Target: universal stress protein UspA from Micrococcaceae

Target sequence: MENTPSTKIIVGVDGSPQSIEALRYAAPLSKALGHELQAFASWLPRIALEDYTPDWAPEADARTALDAAITQAFGENVPENLTREVVMGPAAPTLIDASKDAAMLIMGTRGRGGFKGLLLGSVSSSLAAHAHCPVLIHHGEKTEK

Starting binder: SDELEDLISLLKFISKEYMKYLIDYLEAIEKVIKIIEKQIKNGDDPDEIEKTIEKLIKLIKGFLKILKSYLKNVIKEIIEFIENQ

Backbone model:
């Protein structure tokens, strides 16, 4: 059995500004390396907090959210090498599994909540421990523009 | 071995991640069951009770989907470990 080296860069996208910035960062890198750029979202059936109502269409909602994040990242200028992937499961386990077929994972820092800073989110820390490919953690905008 | 320790560490992590969602679903199921019990005791409109039962069925289906995803992930990791040893 032979394994072919992957030419895919996966970016974890959860709709947070940090994940959208990571997606923007990944685009020129993927093009420079001649790699596919995969925008990756995970989903689980959600429960509404106020009345415990399950989400009607959790997969379709995840696809819509991923499309919205891609539009926020690139507007009308979506990279030609971009593909989309929507997978059922918690973010970290699904990204660890996907890393088996990736040249690299790129993640934003932890989403909104608590203080912004140097702390890695639980997903990013887990990928550092368990991913099957290099993991790049994008810490957000440091440059003025 | 280092490979076995890595597998166990990964399986523990996967399990912890899935358990958060499974427990949330069980809690929601419990709450909805209590709502149905109250609706029946109060003699609420049968159509309203039926809507709450449909919500319960959807929650149970969601719980089972998450459980299936969990088992699939765990089994896949174990099989791959065995095949690569």
């Amino acid at each position: 059995m032979e394994n072919t080296p992957s030419t895919k860069i996966i970016v974890g996208v959860d709709g947070s500004p940090q994940s959208i910035e990571a997606l923007r960062y990944a685009a020129p890198l993927s093009k420079a390396l001649g790699h596919e750029l995969q925008a990756f979202a995970s989903w689980l059936p959600r429960i509404a907090l106020e009345d415990y109502t399950p989400d009607w269409a959790p997969e379709a909602d995840a696809r819509t959210a991923l499309d919205a994040a891609i539009t926020q990242a690139f507007g009308e200028n979506v990279p030609e090498n971009l593909t989309r992937e929507v997978v059922m499961g918690p973010a970290a386990p699904t990204l660890i599994d996907a890393s088996k077929d990736a040249a690299m994972l790129i993640m934003g820092t932890r989403g909104r909540g608590g203080f912004k800073g140097l702390l890695l989110g639980s997903v990013s820390s887990s990928l550092a421990a368990h991913a099957h490919c290099p993991v790049l953690i994008h810490h957000g905008e440091k440059t003025e523009k | 071995s280092d490979e076995l320790e890595d597998l166990i560490s990964l399986l523990k992590f996967i399990s912890k991640e899935y358990m958060k969602y499974l427990i949330d679903y069980l809690e929601a199921i419990e709450k909805v069951i209590k709502i149905i019990e109250k609706q029946i005791k109060n003699g609420d409109d049968p159509d309203e009770i039926e809507k709450t039962i449909e919500k319960l069925i959807k929650l149970i289906k969601g719980f089972l989907k998450i459980l299936k995803s969990y088992l699939k992930n765990v089994i896949k990791e174990i099989i791959e470990f065995i095949e690569n040893q």

All structures and binding effects here are predictions from computer-modelled interfaces, not measurements.

## Step 1: E17Y/Y25K/K76R

Swapping in E17Y/Y25K/K76R is predicted to leave a much weaker binder. In the starting design, E17 lies against target P90 and P93, Y25 against P45 and I47, and K76 pairs with D97. The variant cannot be placed reliably, so its contacts offer no explanation. The starting design remains the incumbent.

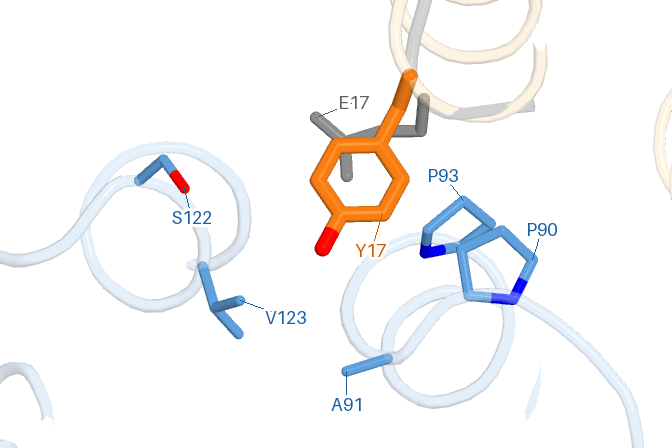
E17Y laid onto the earlier pose near target P90 and P93, with the old side chain gray, the new one orange and target residues blue. Only one of the repeated predictions is pictured each time, with dashes for its possible hydrogen bonds; the text goes by what most predictions agree on, which may be fewer bonds.

## Step 2: F13I/E48D

In silico, F13I/E48D should raise affinity. On the first helix, the smaller I13 keeps target S126 and H130 but gives up A92, P93 and I96, while binder S9 gains a hydrogen bond to H130. Binder position 48 makes no stable contact either way. Less bulk may let the helix settle better, though neither substitution is tested alone. Both are carried forward.

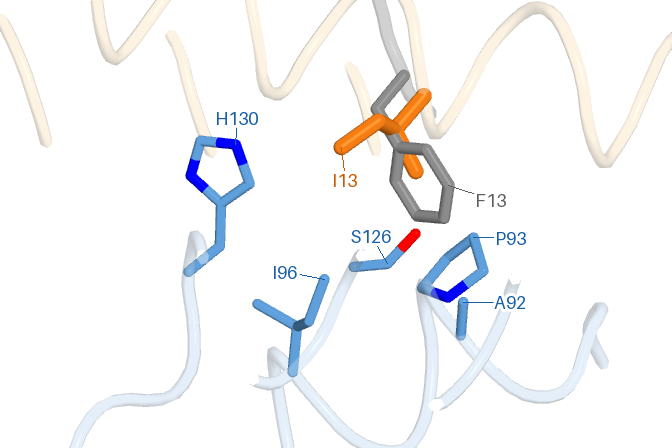
F13I beside target P93, I96, S126 and H130.

## Step 3: D6P/I66M

D6P/I66M is a predicted loss for binding. M66 meets target L44 and P45 as isoleucine does, and binder position 6 still only grazes H130. Binder Y25 loses its hydrogen bond to the P45 backbone, and proline may also distort the first helix. The incumbent stays.

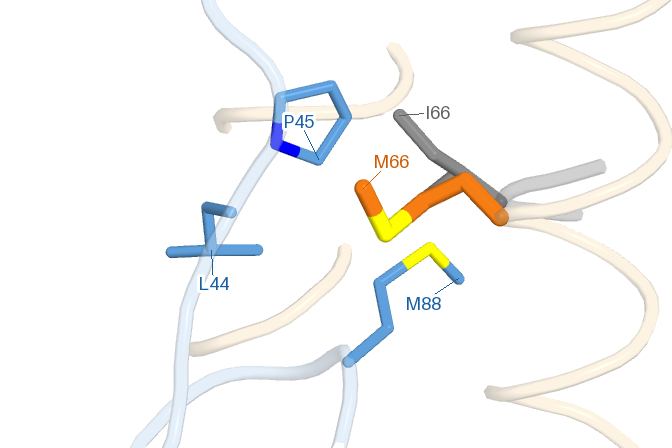
I66M beside target L44, P45 and M88.

## Step 4: Y21V/Y25W/K76R

As modelled, Y21V/Y25W/K76R in the binder strengthens binding. W25 gives up tyrosine's hydrogen bond but extends from target P45 and I47 to P54 and W56, suggesting that a broad ring suits this nonpolar patch. V21 keeps target L44 and releases P90. R76 retains the salt bridge to target D97 and adds a backbone hydrogen bond with K100. The credit cannot be divided, and all three join the incumbent.

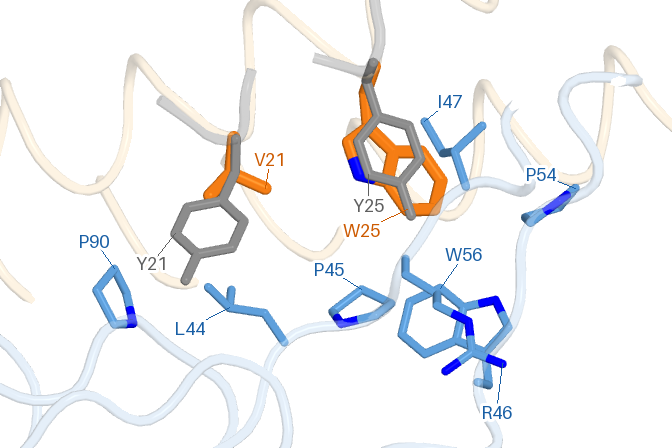
Y25W and Y21V among target L44, P45, I47, P54, W56 and P90.

## Step 5: L59V/E77K

Swapping in L59V/E77K is expected to give a weaker binder. The shorter V59 still reaches target I47 and P54. K77 pairs with target D97, but replaces glutamate's salt bridge to K100 with a like-charge approach and loses the hydrogen bond to H132. That trade may be unfavorable, and neither substitution is kept.

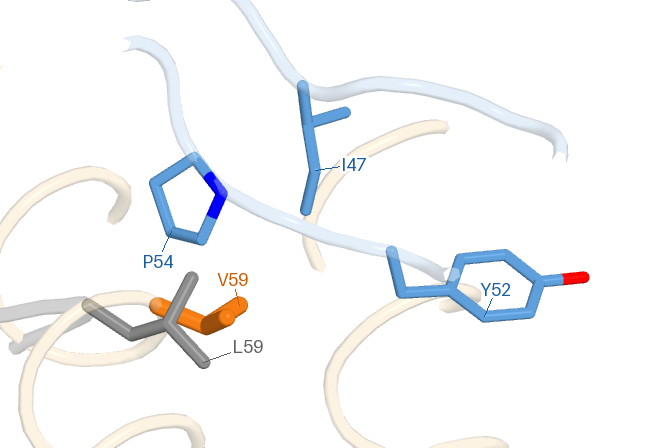
L59V beside target I47, Y52 and P54.

## Step 6: E17K/R76V/E77L

In silico, E17K/R76V/E77L should lower affinity sharply. No dependable binding geometry emerges. Valine and leucine cannot reproduce the salt bridges from binder R76 and E77 to target D97 and K100, a plausible cost, though reversing the charge beside target P90 and P93 may also matter. The incumbent holds.

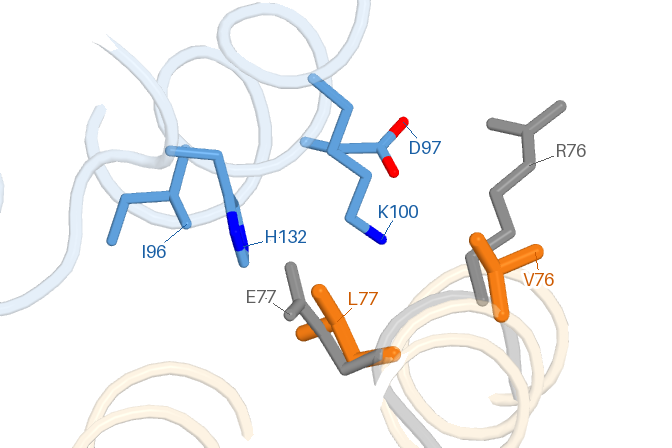
E77L and R76V laid onto the earlier pose near target D97, K100 and H132.

## Step 7: K65I/R76K

K65I/R76K is a computed loss for binding. Binder K65 rests against target W56 and M88, whereas the shorter, branched isoleucine only brushes M88. K76 preserves the salt bridge to target D97 but lacks arginine's backbone hydrogen bond with K100. Reach may matter at both positions, and the pair is dropped.

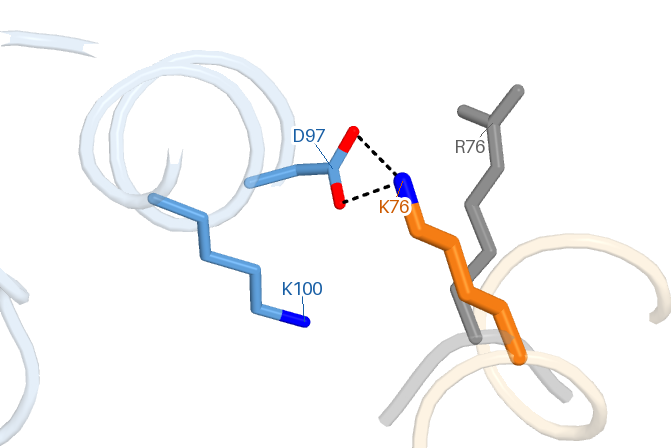
R76K beside target D97 and K100.

## Step 8: I23N/W25H

By prediction, I23N/W25H in the binder greatly weakens binding. Histidine's smaller ring holds target P45 and I47 but misses P54 and W56. Binder position 23 has no lasting target contact, though asparagine there could destabilize the helix. The incumbent is unchanged.

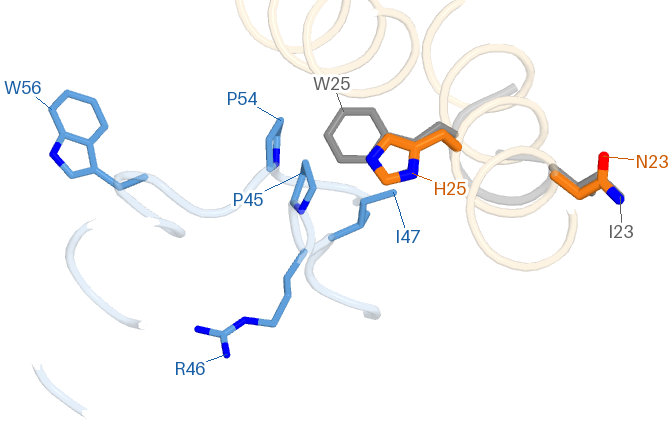
W25H and I23N, with target P45, I47, P54 and W56.

## Step 9: E77K/E80Q

Swapping in E77K/E80Q is predicted to leave a far weaker binder. K77 again pairs with target D97 at the expense of K100 and H132, while neutral Q80 hydrogen-bonds to K100, which E80 lies against. Removing both acids near this target lysine probably costs more than the new pairing returns. Both glutamates stay.

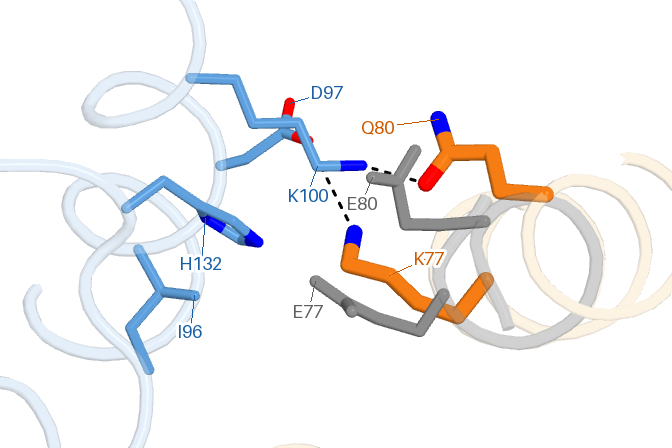
E77K and E80Q beside target D97, K100 and H132.

## Step 10: W25Y/N73L

In silico, W25Y/N73L should lower affinity substantially. Of tryptophan's target partners, Y25 keeps only I47. L73 exchanges a hydrogen bond to the target P93 backbone for packing against P93 and D97. The uncovered nonpolar patch is a likely cost, although binder R76 and E77 also lose hydrogen bonds. The variant is set aside.

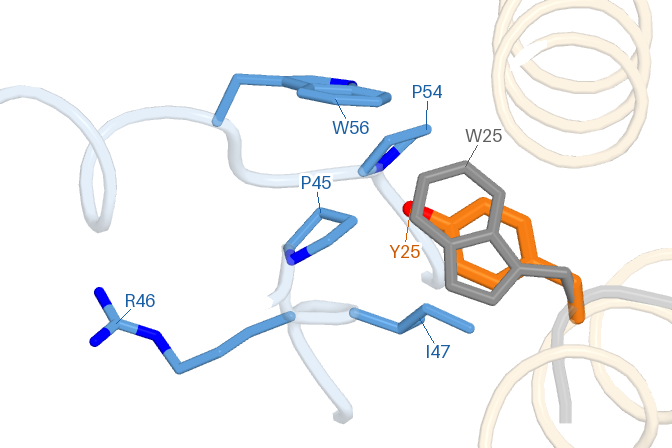
W25Y beside target P45, I47, P54 and W56.

## Step 11: W25Y/S69K/V74I

W25Y/S69K/V74I is a modelled loss for binding. Y25 again retains only target I47. K69 lies along target M88 and hydrogen-bonds to its backbone, where serine makes only glancing contact, and binder position 74 stays off the interface. The lysine may partly offset the smaller ring, but the incumbent stands.

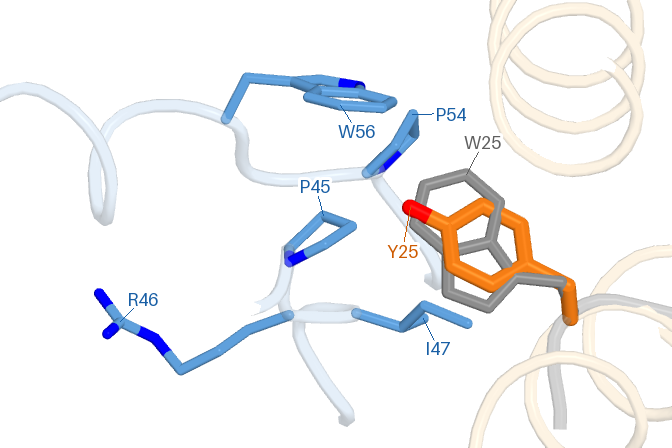
W25Y facing target P45, I47, P54 and W56.

## Step 12: W25F/K65I

As computed, W25F/K65I in the binder weakens binding markedly. F25 covers target P45 and I47 without reaching P54 or W56, and I65 also lets go of W56. An aromatic ring alone seems insufficient at binder position 25, though the effects are not separated. Neither substitution is retained.

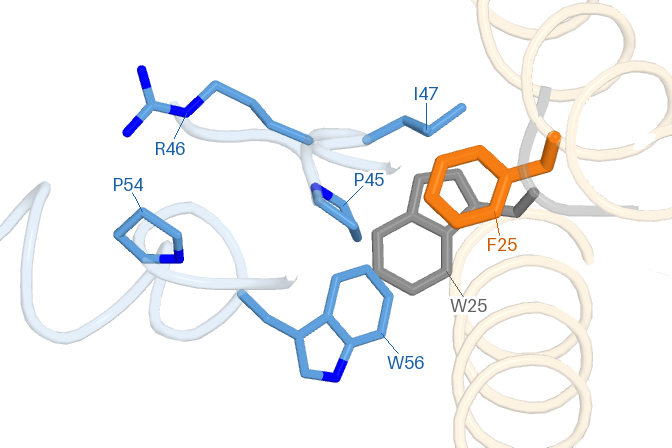
W25F beside target P45, I47, P54 and W56.

## Step 13: W25V/K58I

Swapping in W25V/K58I is expected to give a much weaker binder. V25 touches only target I47. I58 picks up target W56, where lysine merely skims P54, but binder A28, K31 and V32 all lose target Y52. The new contact apparently cannot make up for these losses, and the incumbent remains.

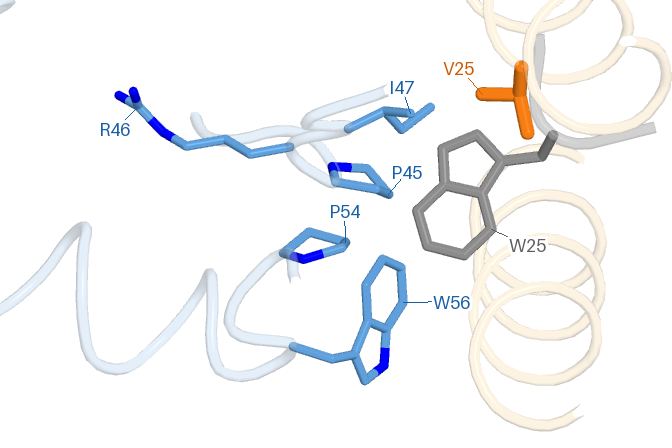
W25V beside target P45, I47, P54 and W56.

## Step 14: L10F/I66W/E77I

In silico, L10F/I66W/E77I should lower affinity steeply. The variant has no reliable placement, so any reason is conjecture. Larger rings may crowd the sites of binder L10 (target I96 and H130) and I66 (target P45 and M88), and I77 cannot form a salt bridge with target K100. All three are discarded.

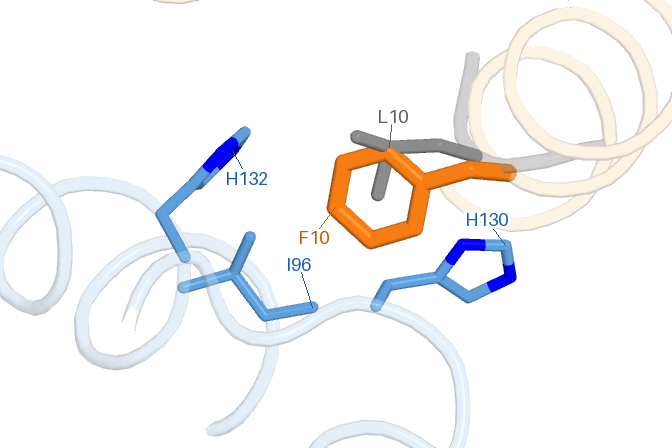
L10F laid onto the earlier pose near target I96, H130 and H132.

## Step 15: W25K/A28W/E77D

W25K/A28W/E77D is a large predicted loss for binding. K25 hydrogen-bonds to the target P45 backbone but supplies none of tryptophan's packing. W28 keeps target I47 and trades Y52 for L49, while the shorter D77 holds target K100 but loses H132. Poorer nonpolar coverage probably contributes, and the incumbent stays.

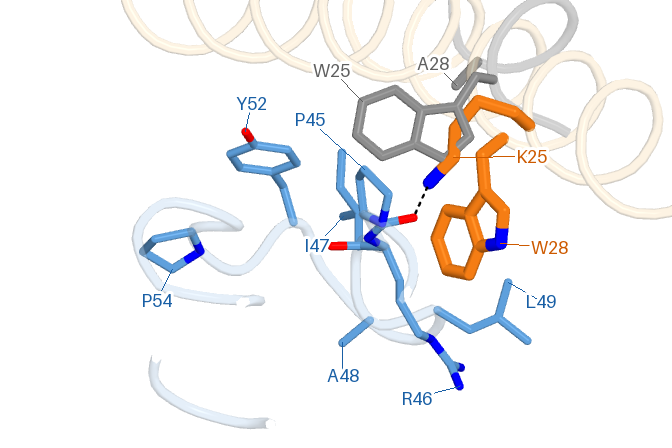
W25K and A28W among target P45, I47, L49, Y52 and P54.

## Step 16: Y70F/N73I

As modelled, Y70F/N73I in the binder strengthens binding. I73 gives up asparagine's hydrogen bond to the target P93 backbone and nestles against P93, T94 and D97. Binder position 70 has no persistent target contact with either ring. Better packing by I73 is a plausible explanation, though F70 could act through the binder's fold. Both enter the incumbent.

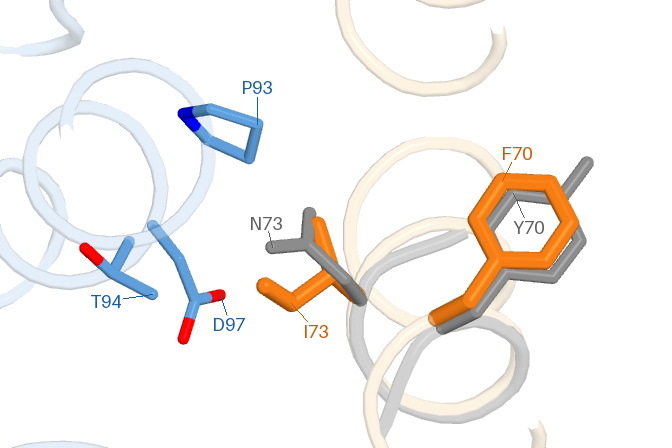
N73I and Y70F, with target P93, T94 and D97.

## Step 17: L10Y/Y18I/A28W

Swapping in L10Y/Y18I/A28W is predicted to leave a far weaker binder. Y10 keeps target I96 and H130, but neighboring S9 loses its hydrogen bond to H130. I18 holds target P90 without P93. W28 adds target L49, while binder K31 loses Y52. The added bulk may displace neighboring contacts, and the variant is not kept.

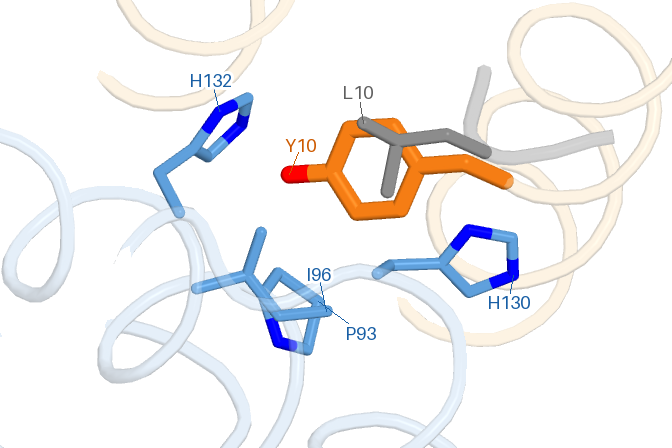
L10Y beside target I96, H130 and H132.

## Final design and what the target wants

The best design comes from step 16. It carries F13I/Y21V/Y25W/E48D/Y70F/N73I/K76R and is predicted to bind far better than the start.

Final binder: SDELEDLISLLKIISKEYMKVLIDWLEAIEKVIKIIEKQIKNGDDPDDIEKTIEKLIKLIKGFLKILKSFLKIVIREIIEFIENQ

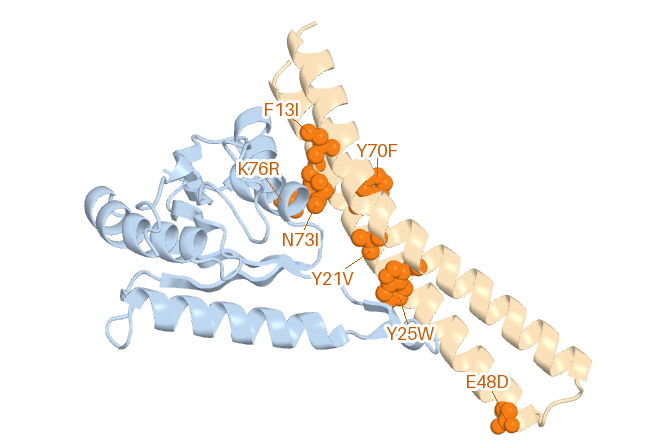
The final complex, with the target pale blue, the binder pale orange and side chains that differ from the start as orange spheres.

The predictions favor tryptophan at binder position 25, spread over target P45, I47 and P54. Every variant that replaces it fares worse, though always alongside other substitutions. Around it, they favor a small A28 against target I47 and Y52, aliphatic V21, L59 and I66, and a long K65 reaching target W56.

Along target P90 to D97, the favored binder presents E17 and Y18 to the prolines and a branched, nonpolar I73 to P93, T94 and D97. Near target H130 it has modest side chains: a hydrogen-bonding S9, L10, and isoleucine in place of F13. Its charges complement the target's, with R76 pairing with D97, and E77 and E80 beside K100.

The predictions disfavor variants that shrink binder position 25, put large rings at 10 or 28, remove the glutamate at 77 or introduce proline into the first helix, although each of these lessons rests on combined substitutions.